The target is a HIRAN domain-containing protein from Roseivivax halodurans.

Target sequence: MPVVGESHYQAALIGLVVPNSRYGVDIEAVARIARDPSNPHDSNAVKVTIEGRLVGHLPRDQAERVSAQMAEDGIAAANCRARIKGGWRTNQHDEGLYGVSLGINSWGWIDFGLGKAPPTPPQRPKPAPEGPLKGLRVVIDDAETGGDLQREFAARGAQIMAAVGKTTDYLVLADDHGWDLESPGPGGTGNVWTAAKYRDEGRKIRLITLSEARELGA

Starting minibinder: SDEAEDIGEVARNTAEAYRKNPGKGREEARKELRKALRSLLRIPSEDNYEEVQRHASAIRELLREIR

This is the structural model for those sequences.
Amino acid sequence: MPVVGESHYQAALIGLVVPNSRYGVDIEAVARIARDPSNPHDSNAVKVTIEGRLVGHLPRDQAERVSAQMAEDGIAAANCRARIKGGWRTNQHDEGLYGVSLGINSWGWIDFGLGKAPPTPPQRPKPAPEGPLKGLRVVIDDAETGGDLQREFAARGAQIMAAVGKTTDYLVLADDHGWDLESPGPGGTGNVWTAAKYRDEGRKIRLITLSEARELGA
Amino acid sequence: SDEAEDIGEVARNTAEAYRKNPGKGREEARKELRKALRSLLRIPSEDNYEEVQRHASAIRELLREIR
């Protein structure tokens, strides 16, 4: 996706590169895109920054689509892959400005496909090769404290899953979860509701408390 | 992938639960769908990009239905 208006931000782009007058540059960077609703000419404007420096905007038609998706996803900004190209000058008749392109799809939804995600919470731990929970597939239904809990159960051999599936053995809930696990109501989490549905279909998913989960294989 | 499929199914069930009982918190259902979408977009997508994007599109549609 091309960035527009970069002709007005050449000083910013020069500060982001090591100049190469003969061939120009072609380097990778991480851009931040952010909705700019205060823009008096376009309430859907999406600005582009690299290392905190404004380097341009998304094209107007793309800005409308991307801004709408960011609002739908509940985000004000996102990181994406960028390339900075150009900046050659061999003579007064052979020169090129710096330009920026983003690794965002020109149609459909925003693809943040950086290959490696921006800094995120630690990935789910791999199961220890041995332990009392070896071969068990476990979901921890507490994202706020789940990282340490995931490491605890993975160290005992459990395979930590992102979401309840048909082959999940245990869904682990906080000790004070407040749910009737035999009759989970509409106020349950998506994992609890899914586990209840799969149990009604004959799957052997067990919903247990953290205290009960710590006693497994003891 | 199994992980993308499981996230997608949990998201569909979240939306179904809300539709069957409209007294459930709309913002809570939407919060769960956004969380599912973020989890889905963290899956390494090089070999299953189209599958991940299909599930992401489905979750975005569910968000539009219960806005």

Nothing here was measured in an experiment; all structures and binding effects are computational predictions.

The first variant is E9L+A17F, both in the binder's helix 1. E9 grazes the target's T194 and Y198, and A17 rests against its W193. With these swaps, predicted binding drops. The model cannot place the variant reliably, so there are no new contacts to read. A phenyl ring may be too large for the space beside W193, but the loss of the glutamate could equally be responsible.

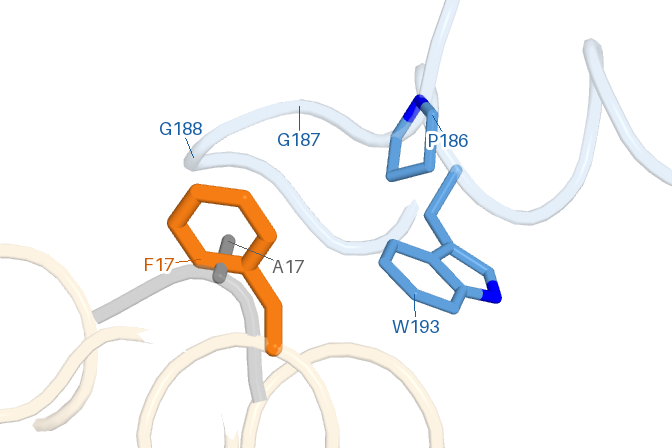
A17F near the target's P186, G187, G188 and W193, with the old side chain in gray, the new one in orange and target residues in blue. In every panel, a dashed line is a polar contact in that particular model; a bond that most other predictions lack is treated as absent in the text.

E9R+S57N reverses the charge at position 9 and replaces a helix 3 serine that has no lasting contact with the target. If these swaps are made, binding is likely to be poorer than for the running best, still the starting design. No dependable pose emerges. One possible reason is that arginine brings positive charge near the target's K197.

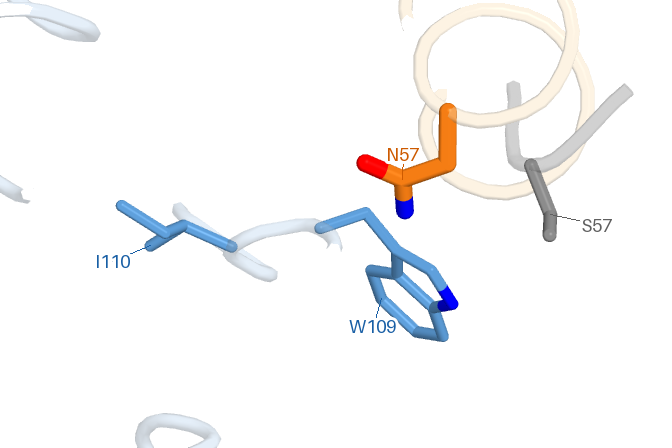
S57N, shown with the target's W109 and I110.

E9R+L63V pairs the same reversal with the shortening of a helix 3 leucine that brushes the target's E72. The predicted effect is unfavorable for binding, and the placement is again uncertain. E9R is common to both setbacks, which casts suspicion on it, although it is never tested alone.

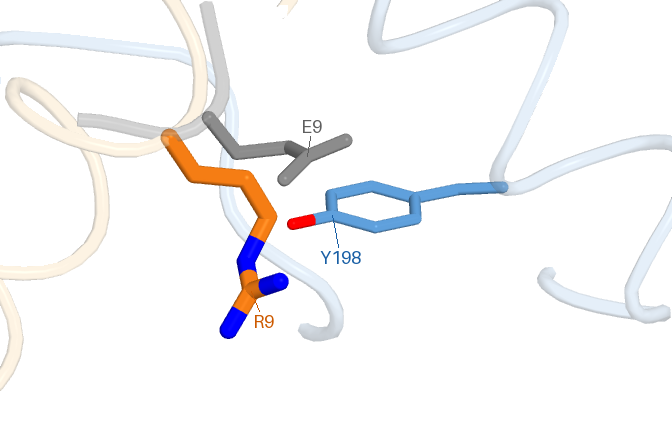
E9R beside the target's Y198.

In E32D+S57F, the helix 2 glutamate being shortened only skims the target's G190, while S57 has no regular partner. This variant is probably indistinguishable from the running best and is not kept. The binder repositions, D32 lightly touches the target's T189 and G190, and F57 finds nothing to hold. Retaining the acid and adding a ring that makes no contact seem to change little.

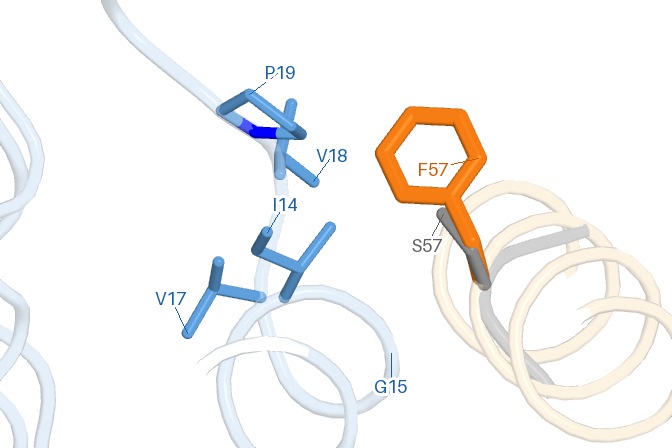
S57F, with the target's I14, G15, V17, V18 and P19.

E3I+R60I replaces charged residues at opposite ends of the binder. E3, in helix 1, forms a salt bridge with the target's R124 and lies against its A162; R60, in helix 3, pairs with the target's D73. Once these swaps are introduced, the design is predicted to become a weaker binder. It has no trustworthy pose. Isoleucine can sustain neither ion pair, a plausible explanation that leaves open which loss matters more.

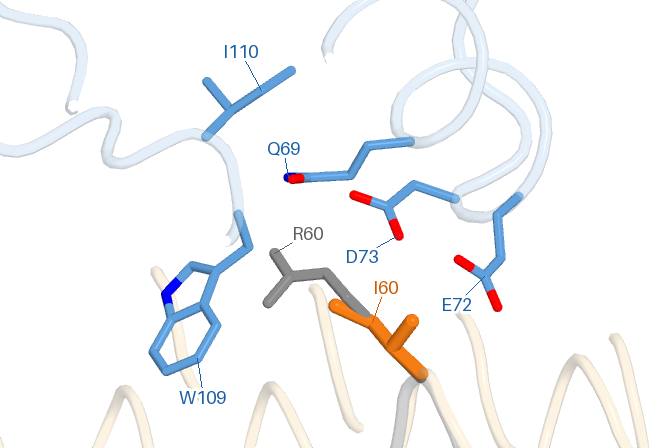
R60I among the target's Q69, E72, D73, W109 and I110.

R34K+Q53L alters a helix 2 arginine that leans on the target's D73 and a helix 3 glutamine at the fringe of its D111. Against the target, this makes for an essentially unchanged binder in the prediction, and the starting design stays. Neither new residue holds a contact, suggesting that the old ones contribute little. In the shifted pose, the binder's E9 forms a salt bridge with the target's K197, while the binder's N13 stops packing against that lysine.

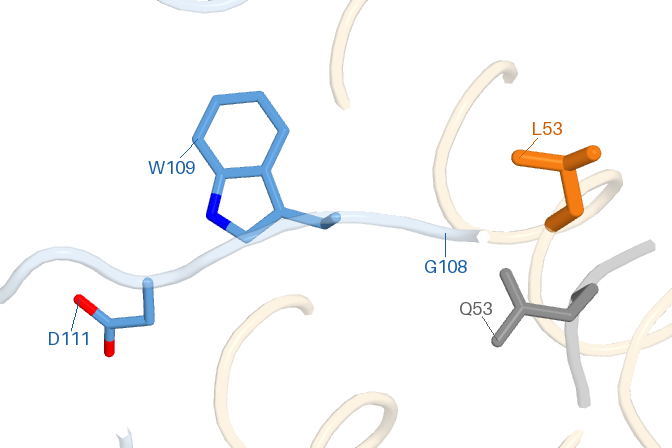
Q53L near the target's G108, W109 and D111.

A17G+L41F removes the methyl group that meets the target's W193 and enlarges a helix 2 leucine with no stable target contact. Predicted binding rises, and both swaps enter the running best. The binder settles differently, with G17 just touching the target's P186 and W193 and F41 still unengaged. The contacts offer no clear explanation. Less bulk at position 17 may let helix 1 seat better, which would agree with the result for the A17F variant, but F41 could also act through the binder's own packing.

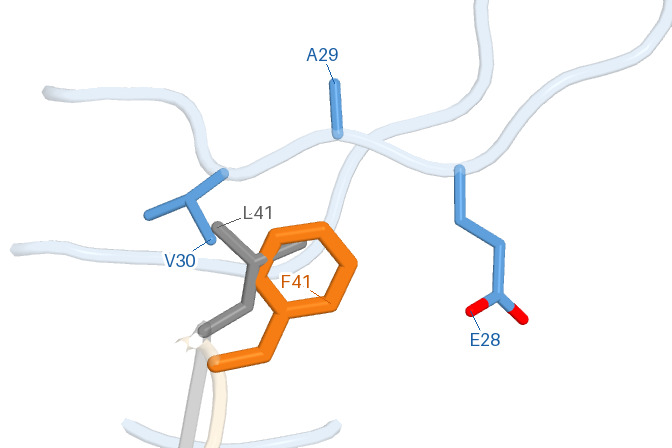
L41F, with the target's E28, A29 and V30.

E9D+R64K keeps both charges while shortening the side chains. E9 sits at the edge of the target's T194 and Y198, and R64, in helix 3, makes no consistent contact. With these swaps, binding is likely to be poorer than for the running best. The pose cannot be assigned with confidence. Leucine, arginine and aspartate at position 9 have all accompanied losses, so glutamate's reach may matter as well as its charge, though each came with a second swap.

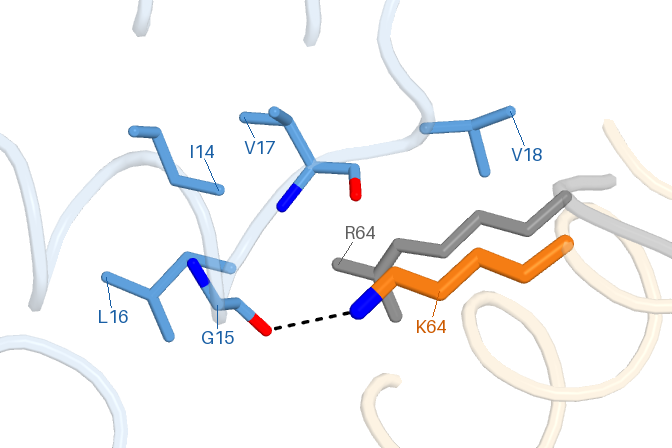
R64K and the target's stretch from I14 to V18.

E32R+F41L reverses the charge of E32, which now lies against the target's T189, and returns the noncontacting F41 to leucine. The computed effect on binding is unfavorable. Yet the rearranged complex looks well connected: R32 pairs with the target's D141 and packs against its A143 and T189, while L41 meets its V30 and R81. The binder's N13 and T14 also engage the target's G190, and its K31 pairs with the target's E144. These gains do not explain the loss, which could stem from either swap.

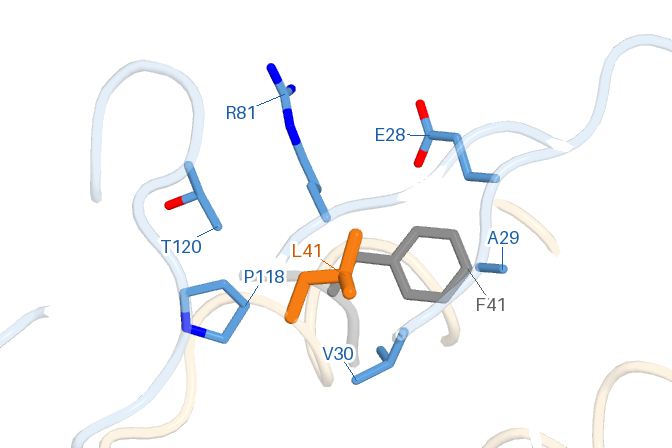
F41L with the target's E28, A29, V30, R81, P118 and T120.

K24R+R42N changes a binder loop lysine that rests on the target's G187 and a helix 2 arginine that grazes its P122 and Q123. The variant is probably tighter than the running best, and takes its place. R24 has no persistent contact here, and N42 only brushes the target's Q123. Elsewhere, the binder's E3 gains a hydrogen bond to the backbone of the target's A162, and its K20 settles against the target's P186. The benefit may be indirect, perhaps from removing a positive charge near the target's R124.

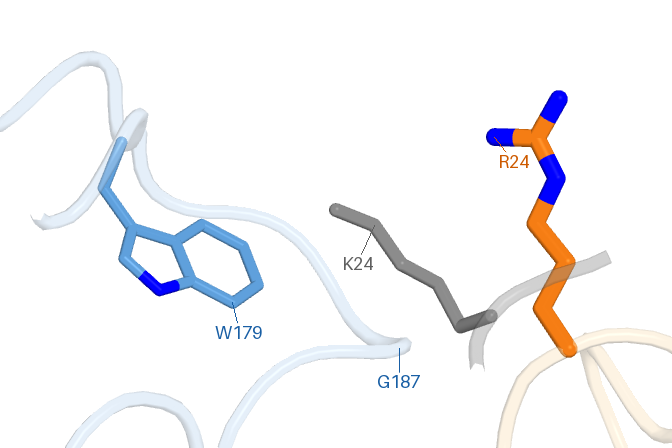
K24R beside the target's W179 and G187.

I7V+V10F changes the hydrophobic face of helix 1. I7 packs against the target's A162, and V10 nestles among its A163, G190, N191 and T194. Once these swaps are made, the design is predicted to become a much weaker binder. No reliable pose remains. A site walled by small residues and backbone probably has no room for phenylalanine, and trimming I7 may cost packing as well.

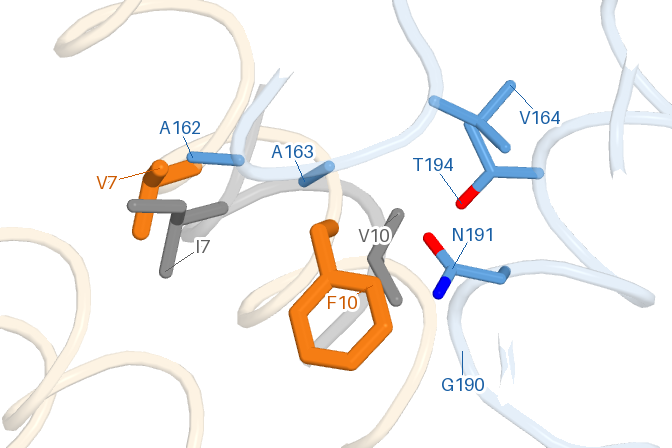
V10F and I7V, with the target's A162, A163, V164, G190, N191 and T194.

In E32Y+A56E, the outgoing glutamate lies on the target's T189 and hydrogen bonds to the backbone of its G190, while A56, in helix 3, scarcely reaches the target's E51. This makes for a worse binder in the prediction. The pose moves, Y32 lies against the target's D142 and T189, and E56 has no partner. The hydrogen bond to G190 now comes from the binder's T14. With aspartate tolerated earlier and both arginine and tyrosine in weaker variants, position 32 appears to prefer an acid, which can accept a bond from a backbone amide.

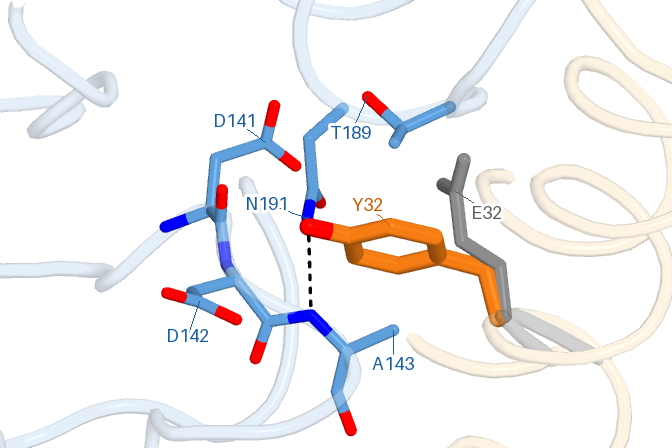
E32Y near the target's D141, D142, A143, T189 and N191.

T14Q+L37I lengthens a helix 1 threonine that skims the target's G190 and alters a helix 2 leucine with no firm contact in the running best. Predicted binding drops sharply. I37 remains unengaged, while Q14 packs against the target's T189 and G190 and bonds to the G190 backbone. The binder shifts, however: its N13 and E16 give up packing and a salt bridge with the target's K197, which pairs with the binder's E9 instead. The binder's K20 leaves the target's P186, and its E32 approaches the like-charged target D142. Glutamine may win its local bond by displacing the rest of the helix, though L37I could contribute.

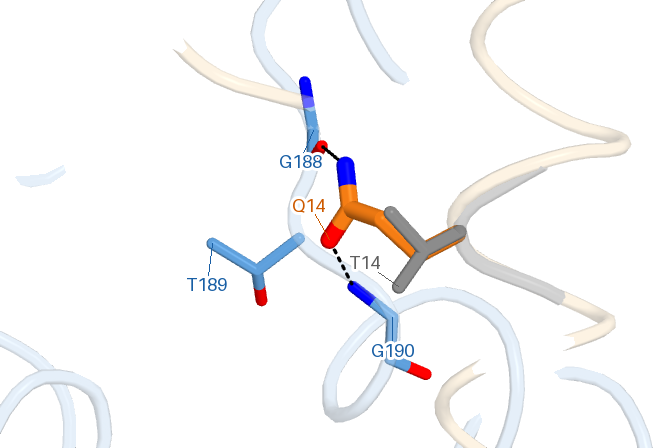
T14Q against the target's G188, T189 and G190.

K20L+S39D replaces the helix 1 lysine lying on the target's P186 and a helix 2 serine just within reach of its A162. If these swaps are made, binding is likely to be far better, and the variant becomes the running best. L20 packs against both P186 and W193 of the target, and D39 rests on its A162. The binder's E16 takes over from N13 in packing on W193, and its P44 meets the target's R124. Leucine is a natural match for proline and tryptophan rings, and it removes a charge from that nonpolar patch. This is an attractive explanation, but D39 may share the credit.

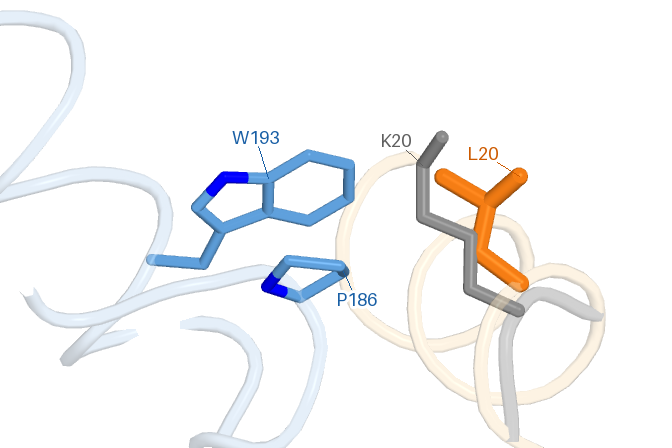
K20L with the target's P186 and W193.

N13D+F41K puts a charge on the helix 1 residue that hydrogen bonds to the target's T194 and K197 and packs along that lysine, and another in place of the noncontacting F41. The predicted effect is unfavorable for binding. D13 keeps the bond to T194, touches the target's W193 and forms a salt bridge with K197, as does the binder's E9, while K41 has no target contact. In the altered pose, the binder's E16 loses both W193 and K197, and its P44 leaves the target's R124. The new ion pairs seem to displace an existing one, and losing F41 may also disturb the binder's packing.

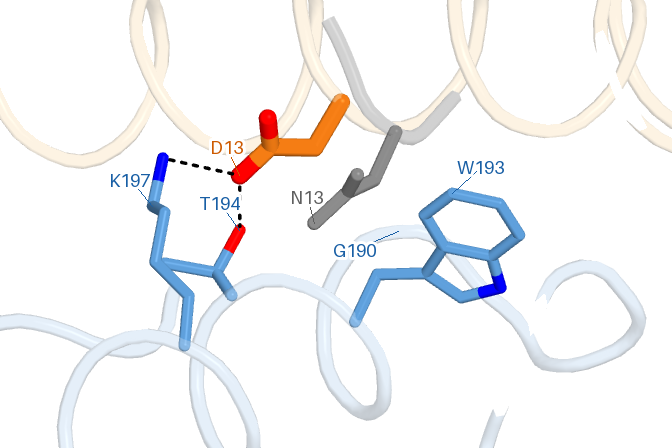
N13D among the target's G190, W193, T194 and K197.

The best design overall carries A17G+K20L+K24R+S39D+L41F+R42N. It is predicted to bind far better than the start, with a confidently modelled interface.

Final sequence: SDEAEDIGEVARNTAEGYRLNPGRGREEARKELRKALRDLFNIPSEDNYEEVQRHASAIRELLREIR

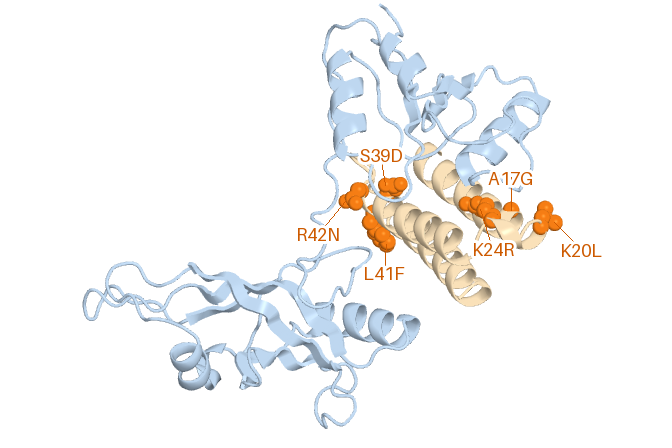
The whole final complex, with the target in pale blue, the binder in pale orange and side chains that differ from the start as orange spheres.

The predictions favor a binder whose helix 1 carries most of the interface. It needs an acid at position 3 for the target's R124, and compact hydrophobic residues, I7 and V10, against the target's A162 to V164, with V10 also reaching G190, N191 and T194. A neutral N13 bonds to the target's T194 and K197, E16 supplies the salt bridge to K197, and a nonpolar L20 covers the target's P186 and W193. Helix 2 supports this arrangement, with E32 at the target's T189 and G190, K31 paired with its E144, K35 against its D142 and A143, and D39 on its A162.

The same predictions favor keeping E9 and F41 and leaving positions 14 and 17 small. They argue against aromatic bulk at positions 10 and 17, arginine or tyrosine at 32, and crowding more acids around the target's K197. Because the swaps come in pairs, these preferences are inferences, but they suggest that a new contact is worth little if it unseats helix 1.